The target is 4-hydroxyphenylpyruvate dioxygenase: MSAPVYTGFDHLTFTVSNAKQAASYYATRFGFRHVAYRGLETGSRDVVSHVVQQDKVVFVFESPLQPELRKDMTEDISRRGDAVKDVAFAVSDAETIYKKAVTRGAKSIHPPHEERDEHGSVILATVATYGDVQHTFVERRDYTGVFLPGFVDHKTALRWEDPLELLL

The starting nanobody, numbered sequentially along its chain, is: QVQLVESGGGLVQAGGSLRLSCAASGSIFSNNTMGWYRQAPGKQRELVAAIDSNGRPYYADSVKGRFTISRDNAKNTVYLQMNSLKPGDTAVYYCNLQLPRLSGGRDYWGQGTQVTVSS

This is the structural model for those sequences.
């Protein structure tokens, strides 16, 4: 019998008023590389996400796309400003770690579930302890995509922002 | 805008069975997780069981082997078959529908249905 293996941080998620601006700030000021994107073009109707990375440090900046549909995010930003929403951990068994956390008194935010795209699947689960910060357990298994299911690489995202691309 | 309507709660003797249903209506994304939470007086709300759109279930240890969750994606309805009920299962049971974290993570709650298990 072996315990689930915690293998480190997966990423940090910040809820911010302008995800693109926050990601650009870290890229230009701290040398982070733009890695991945999720937004309207990828089928996300509620949230836009920009992923930046330096070495093993991965930051996700998220903003509501439709404030009326995500009043929770809008109210959180109004109360706390731009802040860390989620500290995600890479784990070997998300379901078992989630169960242990809930047994120890963590609040369930999202039960274990599978998300998938053409690059494979992951198992995710999310809990909250005290305070406003959540923890997502990420079981990546053999997933080969750029970040997580539903994200596209930064180069693909740039094509949607290029005015010359729209003219061609 | 998703509305959740629970049914099937009630009073039952220990060892008995109940089946809860929850129908979701409105603008429902196909990739979601539905489930049941319960809250007994003086206790925190706890997850009972959940099932994702691929049919993968999750059960709390306290109900595993006794409860079975299932869903009908065509009807956007989740079911909880509760067998071998114990007095400790007495609680208000809430239906929940939750979008994946990667799709923004919004969730929706029903109004709750009372389950009472008598000795």
């Amino acid at each position: 019998m072996s315990a689930p293996v915690y293998t480190g941080f997966d990423h940090l998620t910040f809820t911010v008023s302008n995800a693109k601006q926050a990601a650009s700030y870290y890229a230009t000021r701290f040398g982070f590389r733009h890695v991945a994107y999720r937004g309207l073009e990828t089928g996300s109707r509620d949230v836009v996400s920009h992923v930046v990375q330096q070495d093993k440090v991965v930051f996700v900046f998220e903003s509501p796309l439709q404030p009326e549909l995500r009043k929770d995010m809008t109210e959180d930003i109004s109360r706390r400003g731009d802040a860390v929403k989620d500290v995600a951990f890479a784990v070997s068994d998300a379901e078992t770690i989630y169960k242990k956390a809930v047994t120890r008194g963590a609040k369930s935010i999202h039960p274990p579930h599978e998300e998938r795209d053409e690059h494979g699947s992951v198992i995710l689960a999310t809990v909250a302890t005290y305070g406003d910060v959540q923890h997502t357990f990420v079981e990546r298994r053999d997933y080969t995509g750029v970040f997580l299911p539903g994200f596209v690489d930064h180069k693909t995202a740039l094509r949607w922002e290029d005015p010359l691309e729209l003219l061609l | 805008q998703v509305q959740l309507v629970e049914s099937g709660g009630g009073l039952v003797q220990a060892g008995g069975s109940l089946r809860l249903s929850c129908a979701a209506s409105g603008s429902i994304f196909s990739n979601n997780t539905m489930g049941w939470y319960r809250q007994a007086p003086g206790k925190q709300r706890e997850l009972v069981a959940a099932i994702d759109s691929n049919g993968r279930p999750y059960y709390a240890d306290s109900v595993k082997g006794r409860f079975t969750i299932s869903r009908d994606n065509a009807k956007n309805t989740v079911y909880l078959q509760m067998n071998s009920l114990k007095p400790g299962d007495t609680a208000v049971y809430y239906c929940n529908l939750q979008l994946p974290r990667l799709s923004g993570g919004r969730d929706y709650w029903g109004q709750g249905t009372q389950v009472t298990v008598s000795s």

Everything we say here about structures and binding is computed, and none of it is measured.

We begin with T33A, and the predicted effect is strongly negative. In the parent, meaning the best design so far, Thr33 of CDR1 rests against the target's His110. Alanine lacks threonine's hydroxyl and branching methyl, and the nanobody can no longer be placed reliably on the target. This small contact appears to matter a great deal, so we keep the parent.

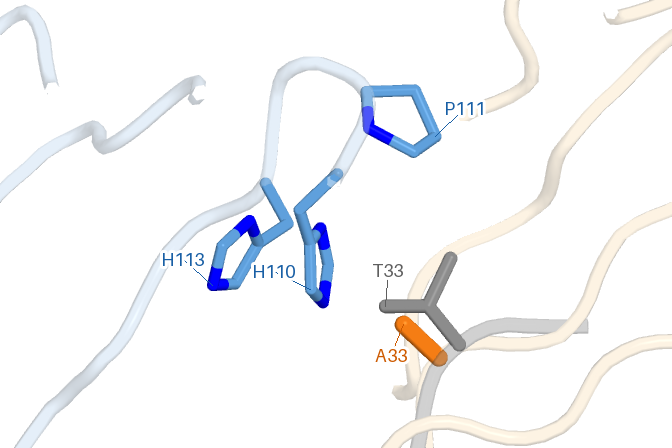
T33A is shown by target His110, Pro111 and His113, with the old side chain gray, the new one orange and the target blue. Here and below, any dashes link polar atoms that lie close in one sampled model; some don't hold up in repeat predictions, and the text doesn't count them.

Next, R56G+R101G+S103E has a large negative predicted effect. The parent's Arg56 in CDR2 and Arg101 in CDR3 form salt bridges with target Glu95 and Asp86, respectively, which glycine cannot do. Binder Ser103 only grazes target Arg38 and Asp46. The variant has no dependable binding mode; lost charge pairing is a plausible cause, but we cannot separate the substitutions.

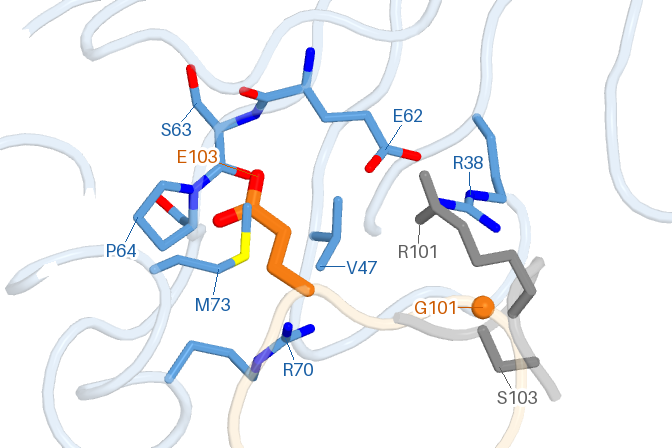
R101G and S103E are laid onto the parent's pose near target Arg38, Glu62 and Arg70.

With F29A+A50S+G105S, the predicted effect is positive. In CDR1, Ala29 gives up the contact that phenylalanine makes with target Arg45. Ser50 in CDR2 sits against target Pro111, as alanine does, and position 105 in CDR3 still just brushes target Arg70. These contacts do not explain the gain, but all three substitutions go forward as the new parent.

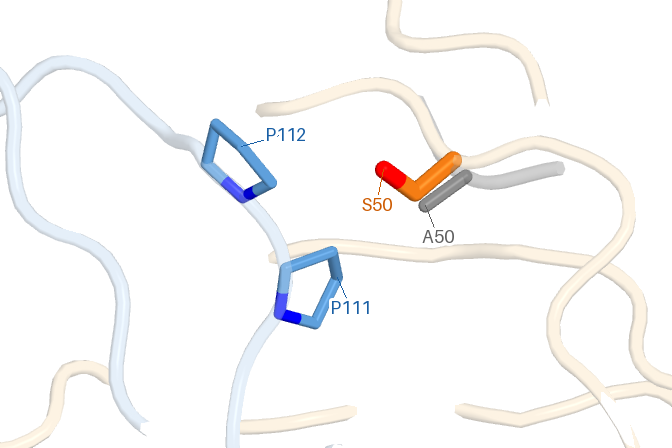
A50S is shown beside target Pro111 and Pro112.

Now take R56L+Q98W+L102E, whose predicted effect is strongly negative. Binder Leu56 touches target His113 but loses the salt bridge to Glu95. In CDR3, Trp98 lies against target His110 and His113 without glutamine's hydrogen bond to the Ile109 backbone. Binder Glu102 abandons leucine's contacts with target Leu148 and Phe151, a greasy surface ill suited to a charge. Elsewhere, binder Arg101 loses target Asp86 and approaches the like-charged Arg38. New hydrogen bonds from binder Tyr37 and Asn54 evidently do not compensate.

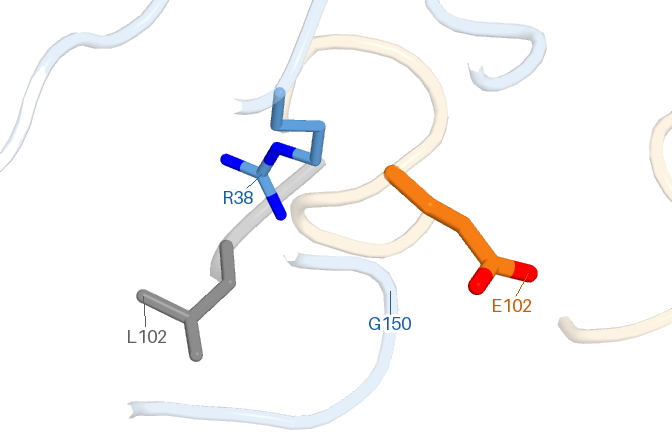
L102E appears near target Arg38 and Gly150, with the parent laid onto the variant's pose.

For N54D+R56L+G104E, we get a large negative predicted effect. In the parent, Asn54 of CDR2 hydrogen-bonds to the backbone of target Glu114, Arg56 pairs with target Glu95, and the Gly104 backbone in CDR3 bonds to target Arg70. The variant cannot be positioned with confidence. It may suffer from an acid near target Glu114, the missing salt bridge, or the loss of glycine's flexibility.

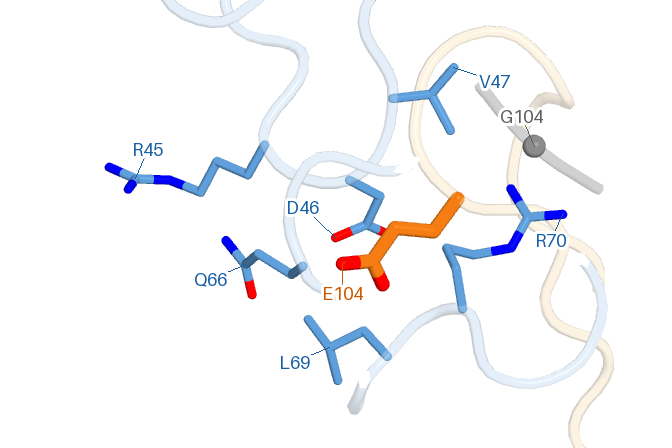
G104E is laid onto the parent's pose among target Asp46, Leu69 and Arg70.

The substitution D107S has a positive predicted effect and joins the parent. Neither residue at this CDR3 position holds a steady contact with the target, so the benefit is presumably indirect. Framework Tyr37 gains a hydrogen bond to target Ser108, and binder Leu102 now leans on target Arg38, while binder Gln98 loses its bond to the target's Ile109 backbone.

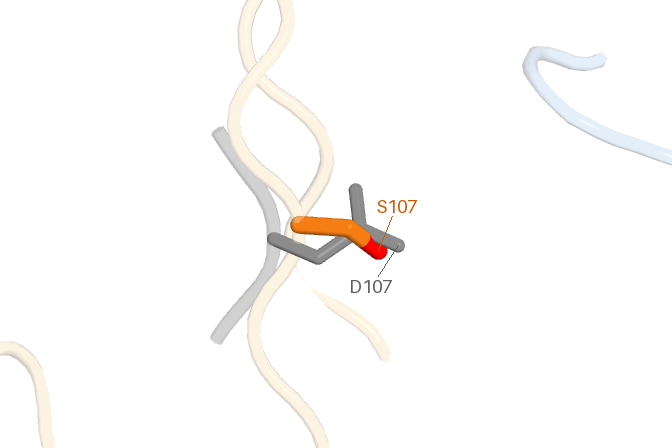
D107S is shown with no target residue close enough to draw.

We turn to T33Y+N54M+R106D, where the predicted effect is strongly negative. Tyrosine may be too bulky for the place binder Thr33 occupies against target His110. Methionine cannot reproduce the bond from binder Asn54 to the target's Glu114 backbone. And in CDR3, Arg106 pairs with target Asp46, which an aspartate would tend to repel. No convincing complex emerges, so each explanation remains an inference.

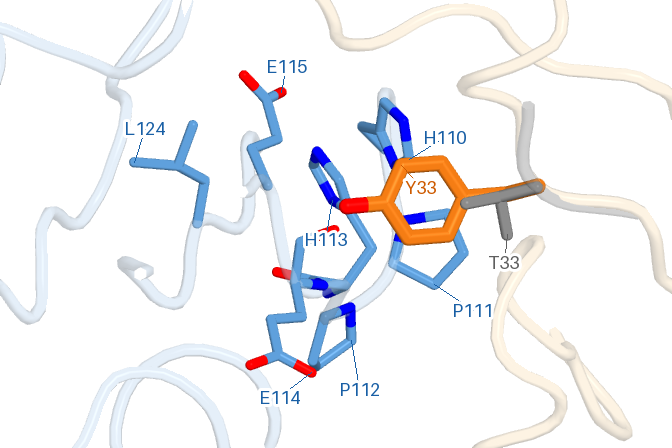
T33Y is laid onto the parent's pose by target His110, His113 and Glu115.

With A29Q, the predicted effect is essentially neutral. Neither alanine nor the longer, polar glutamine makes a lasting target contact from this CDR1 position, and the parent keeps Ala29.

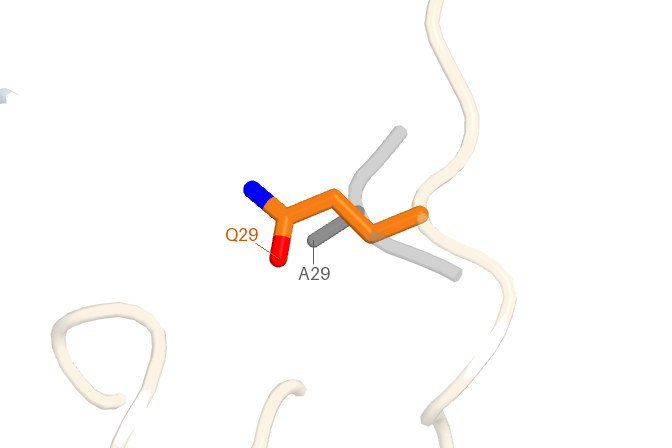
A29Q is shown with no target residue within drawing range.

The step D52N+Y59I+L102V gives a large negative predicted effect. In the parent's CDR2, Asp52 touches target His113 and bonds to the Glu114 backbone, while binder Tyr59 hardly reaches target Lys99. Binder Leu102 nestles among target Arg38, Glu115, Pro149 and Phe151. Asparagine removes a charge and valine shortens a hydrophobic reach, either of which might explain why the variant finds no reliable placement.

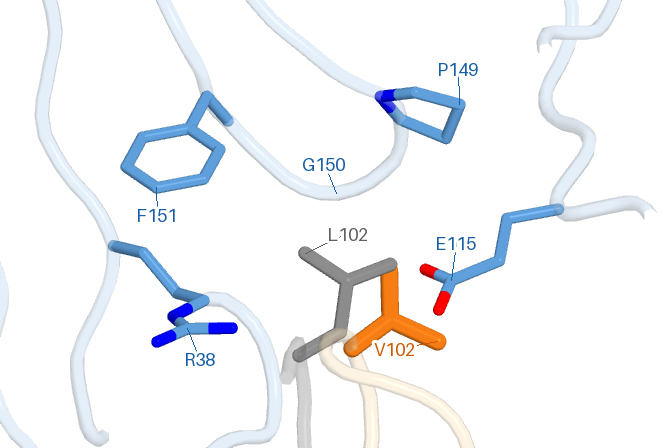
L102V is shown with target Arg38, Glu115, Pro149 and Phe151.

For S50D+D52P+P100K, the predicted effect is also strongly negative. Binder Ser50 meets the nonpolar ring of target Pro111, an awkward neighbor for aspartate. Proline at 52 removes the side chain lying by target His113 and Glu114, while lysine replaces the rigid CDR3 Pro100 that rests on target Glu115. Both loops may change shape, though we have no trustworthy complex to check.

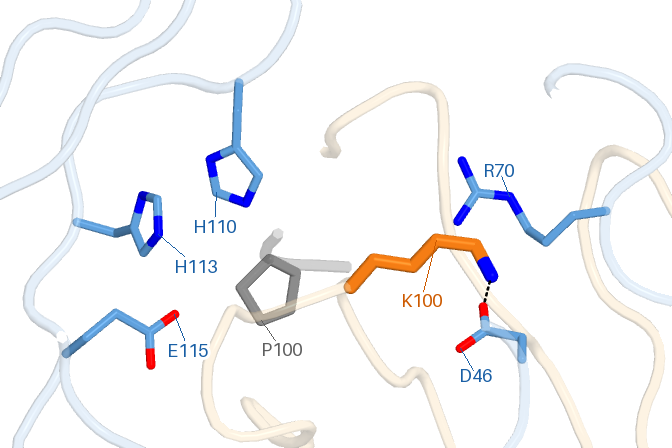
P100K is shown near target His110, His113 and Glu115.

Then comes Q98Y, with a negative predicted effect. Binder Gln98 touches target His110, and tyrosine keeps that contact while adding Ile109. The contacts do not account for the loss, but they remind us that touching more of the target need not help. Glutamine stays.

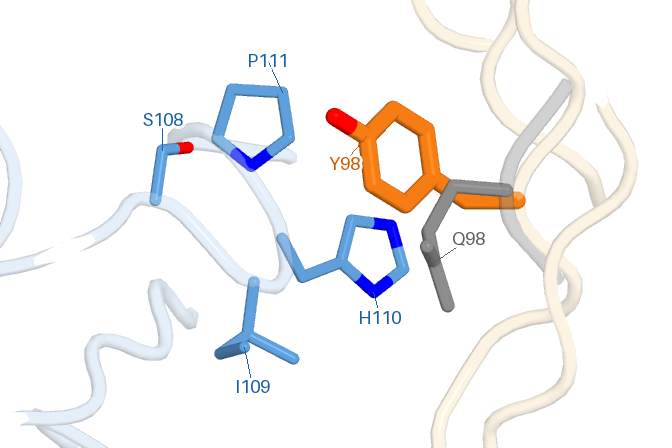
Q98Y is shown alongside target Ser108, Ile109, His110 and Pro111.

The predicted effect of S50T is negative. Threonine still meets target Pro111, but framework Tyr37 loses its hold on target Ser108, and framework Leu47 parts from target Tyr98. The extra methyl may push this face of the nanobody away, suggesting that there is little spare room at position 50.

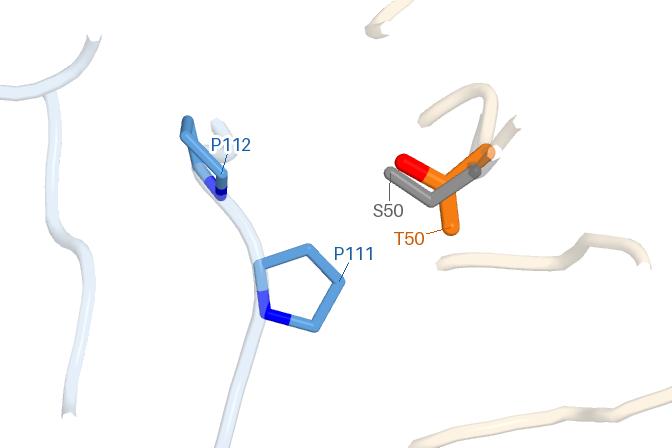
S50T is shown next to target Pro111 and Pro112.

Now consider A29Q+S50A+S105G: its predicted effect is strongly positive, and it becomes the parent. Binder Gln29 hydrogen-bonds to target Asp46, Ala50 keeps the contact with target Pro111, and the Gly105 backbone gains a bond to target Arg70. Binder Asn31, Thr33 and Tyr37 add hydrogen bonds to target Glu115, His110 and the Ser108 backbone, respectively. Meanwhile, binder Arg101 loses its salt bridge to target Asp86, and some CDR3 contacts with target Arg38 go.

Notice that A29Q alone is neutral, and that the other two substitutions undo parts of an earlier favorable step. Their value seems to depend on context, and we cannot credit any one of them.

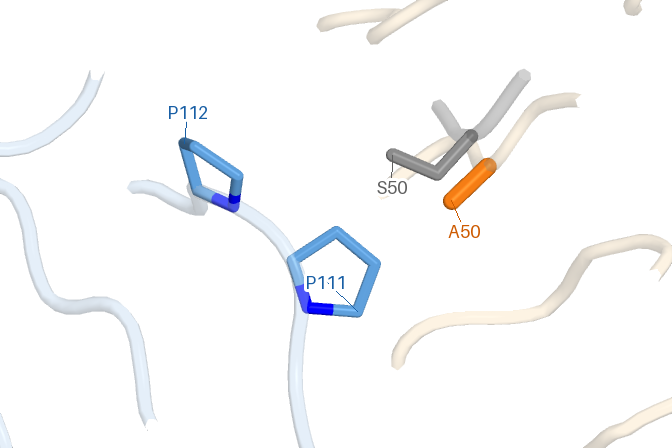
S50A is shown against target Pro111 and Pro112.

P100T has a negative predicted effect. Binder Thr100 still touches target Glu115, but the surroundings shift. Binder Asn31 loses its bond to that glutamate, Gln98 leaves target Ile109, and Arg101 trades a salt bridge with target Glu62 for hydrogen bonds to target His11 and Arg38. Proline's stiffness probably helps hold CDR3 in a useful shape, and it stays.

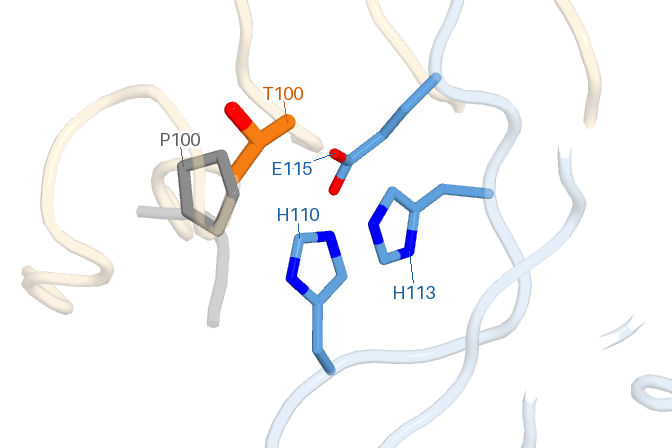
P100T is shown with target His110, His113 and Glu115.

With N31F+A50S+D52G, the predicted effect is strongly negative. Phenylalanine cannot make the hydrogen bond from binder Asn31 to target Glu115, and glycine strips away the Asp52 side chain that sits by target His113 and Glu114. The variant has no credible bound arrangement. Since earlier parents carry Ser50 against target Pro111, the other two substitutions are likelier causes, though neither is tested alone.

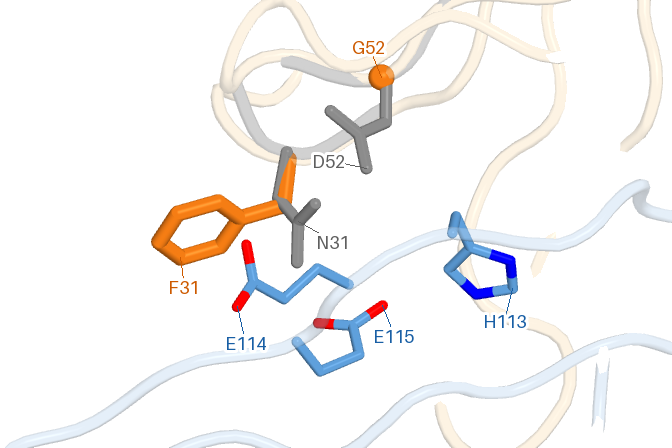
D52G and N31F are laid onto the parent's pose near target His113, Glu114 and Glu115.

The best design overall is the one produced by A29Q+S50A+S105G. It differs from the start only by F29Q+D107S, a combination with a large positive predicted effect and a confidently modelled interface. Its sequence is: QVQLVESGGGLVQAGGSLRLSCAASGSIQSNNTMGWYRQAPGKQRELVAAIDSNGRPYYADSVKGRFTISRDNAKNTVYLQMNSLKPGDTAVYYCNLQLPRLSGGRSYWGQGTQVTVSS

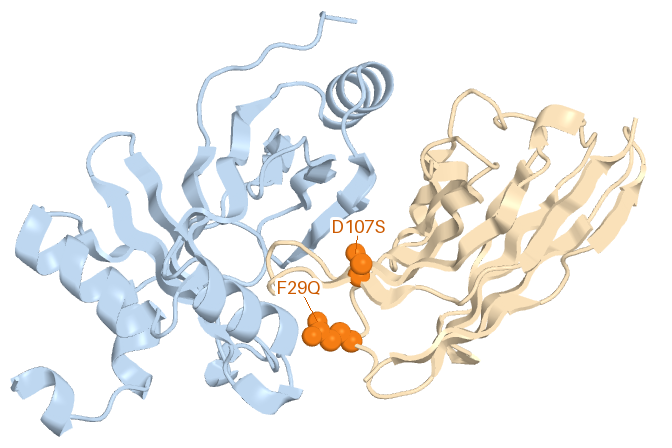
The whole final complex shows the target in pale blue and the binder in pale orange, with side chains that differ from the start as orange spheres.

So what does this target want? Along its stretch from Ser108 to Glu115, the predictions favor compact, closely fitting binder residues: threonine at 33, a residue as small as alanine at 50, and rigid proline at 100. Around them, the binder's polar Asn31, Tyr37, Asp52 and Asn54 supply hydrogen bonds, and glutamine is preferred to an aromatic ring at 98. Binder Leu47 and Tyr58 cover target Tyr98, while binder Arg56 and Asp61 complement the charges of target Glu95 and Lys99.

In CDR3, the favored design offers Arg101 and Arg106 to target acids, hydrophobic Leu102 to target Leu148 and Phe151, and the backbones of Gly104 and Gly105 to target Arg70, although the evidence for these comes from combined substitutions. It also carries neutral serine at 107 and, in CDR1, a glutamine at 29 that reaches target Asp46. The predictions argue against trimming binder Thr33, crowding position 50 or loosening Pro100, and against combinations that remove the arginines or put acids beside the target's nonpolar patches.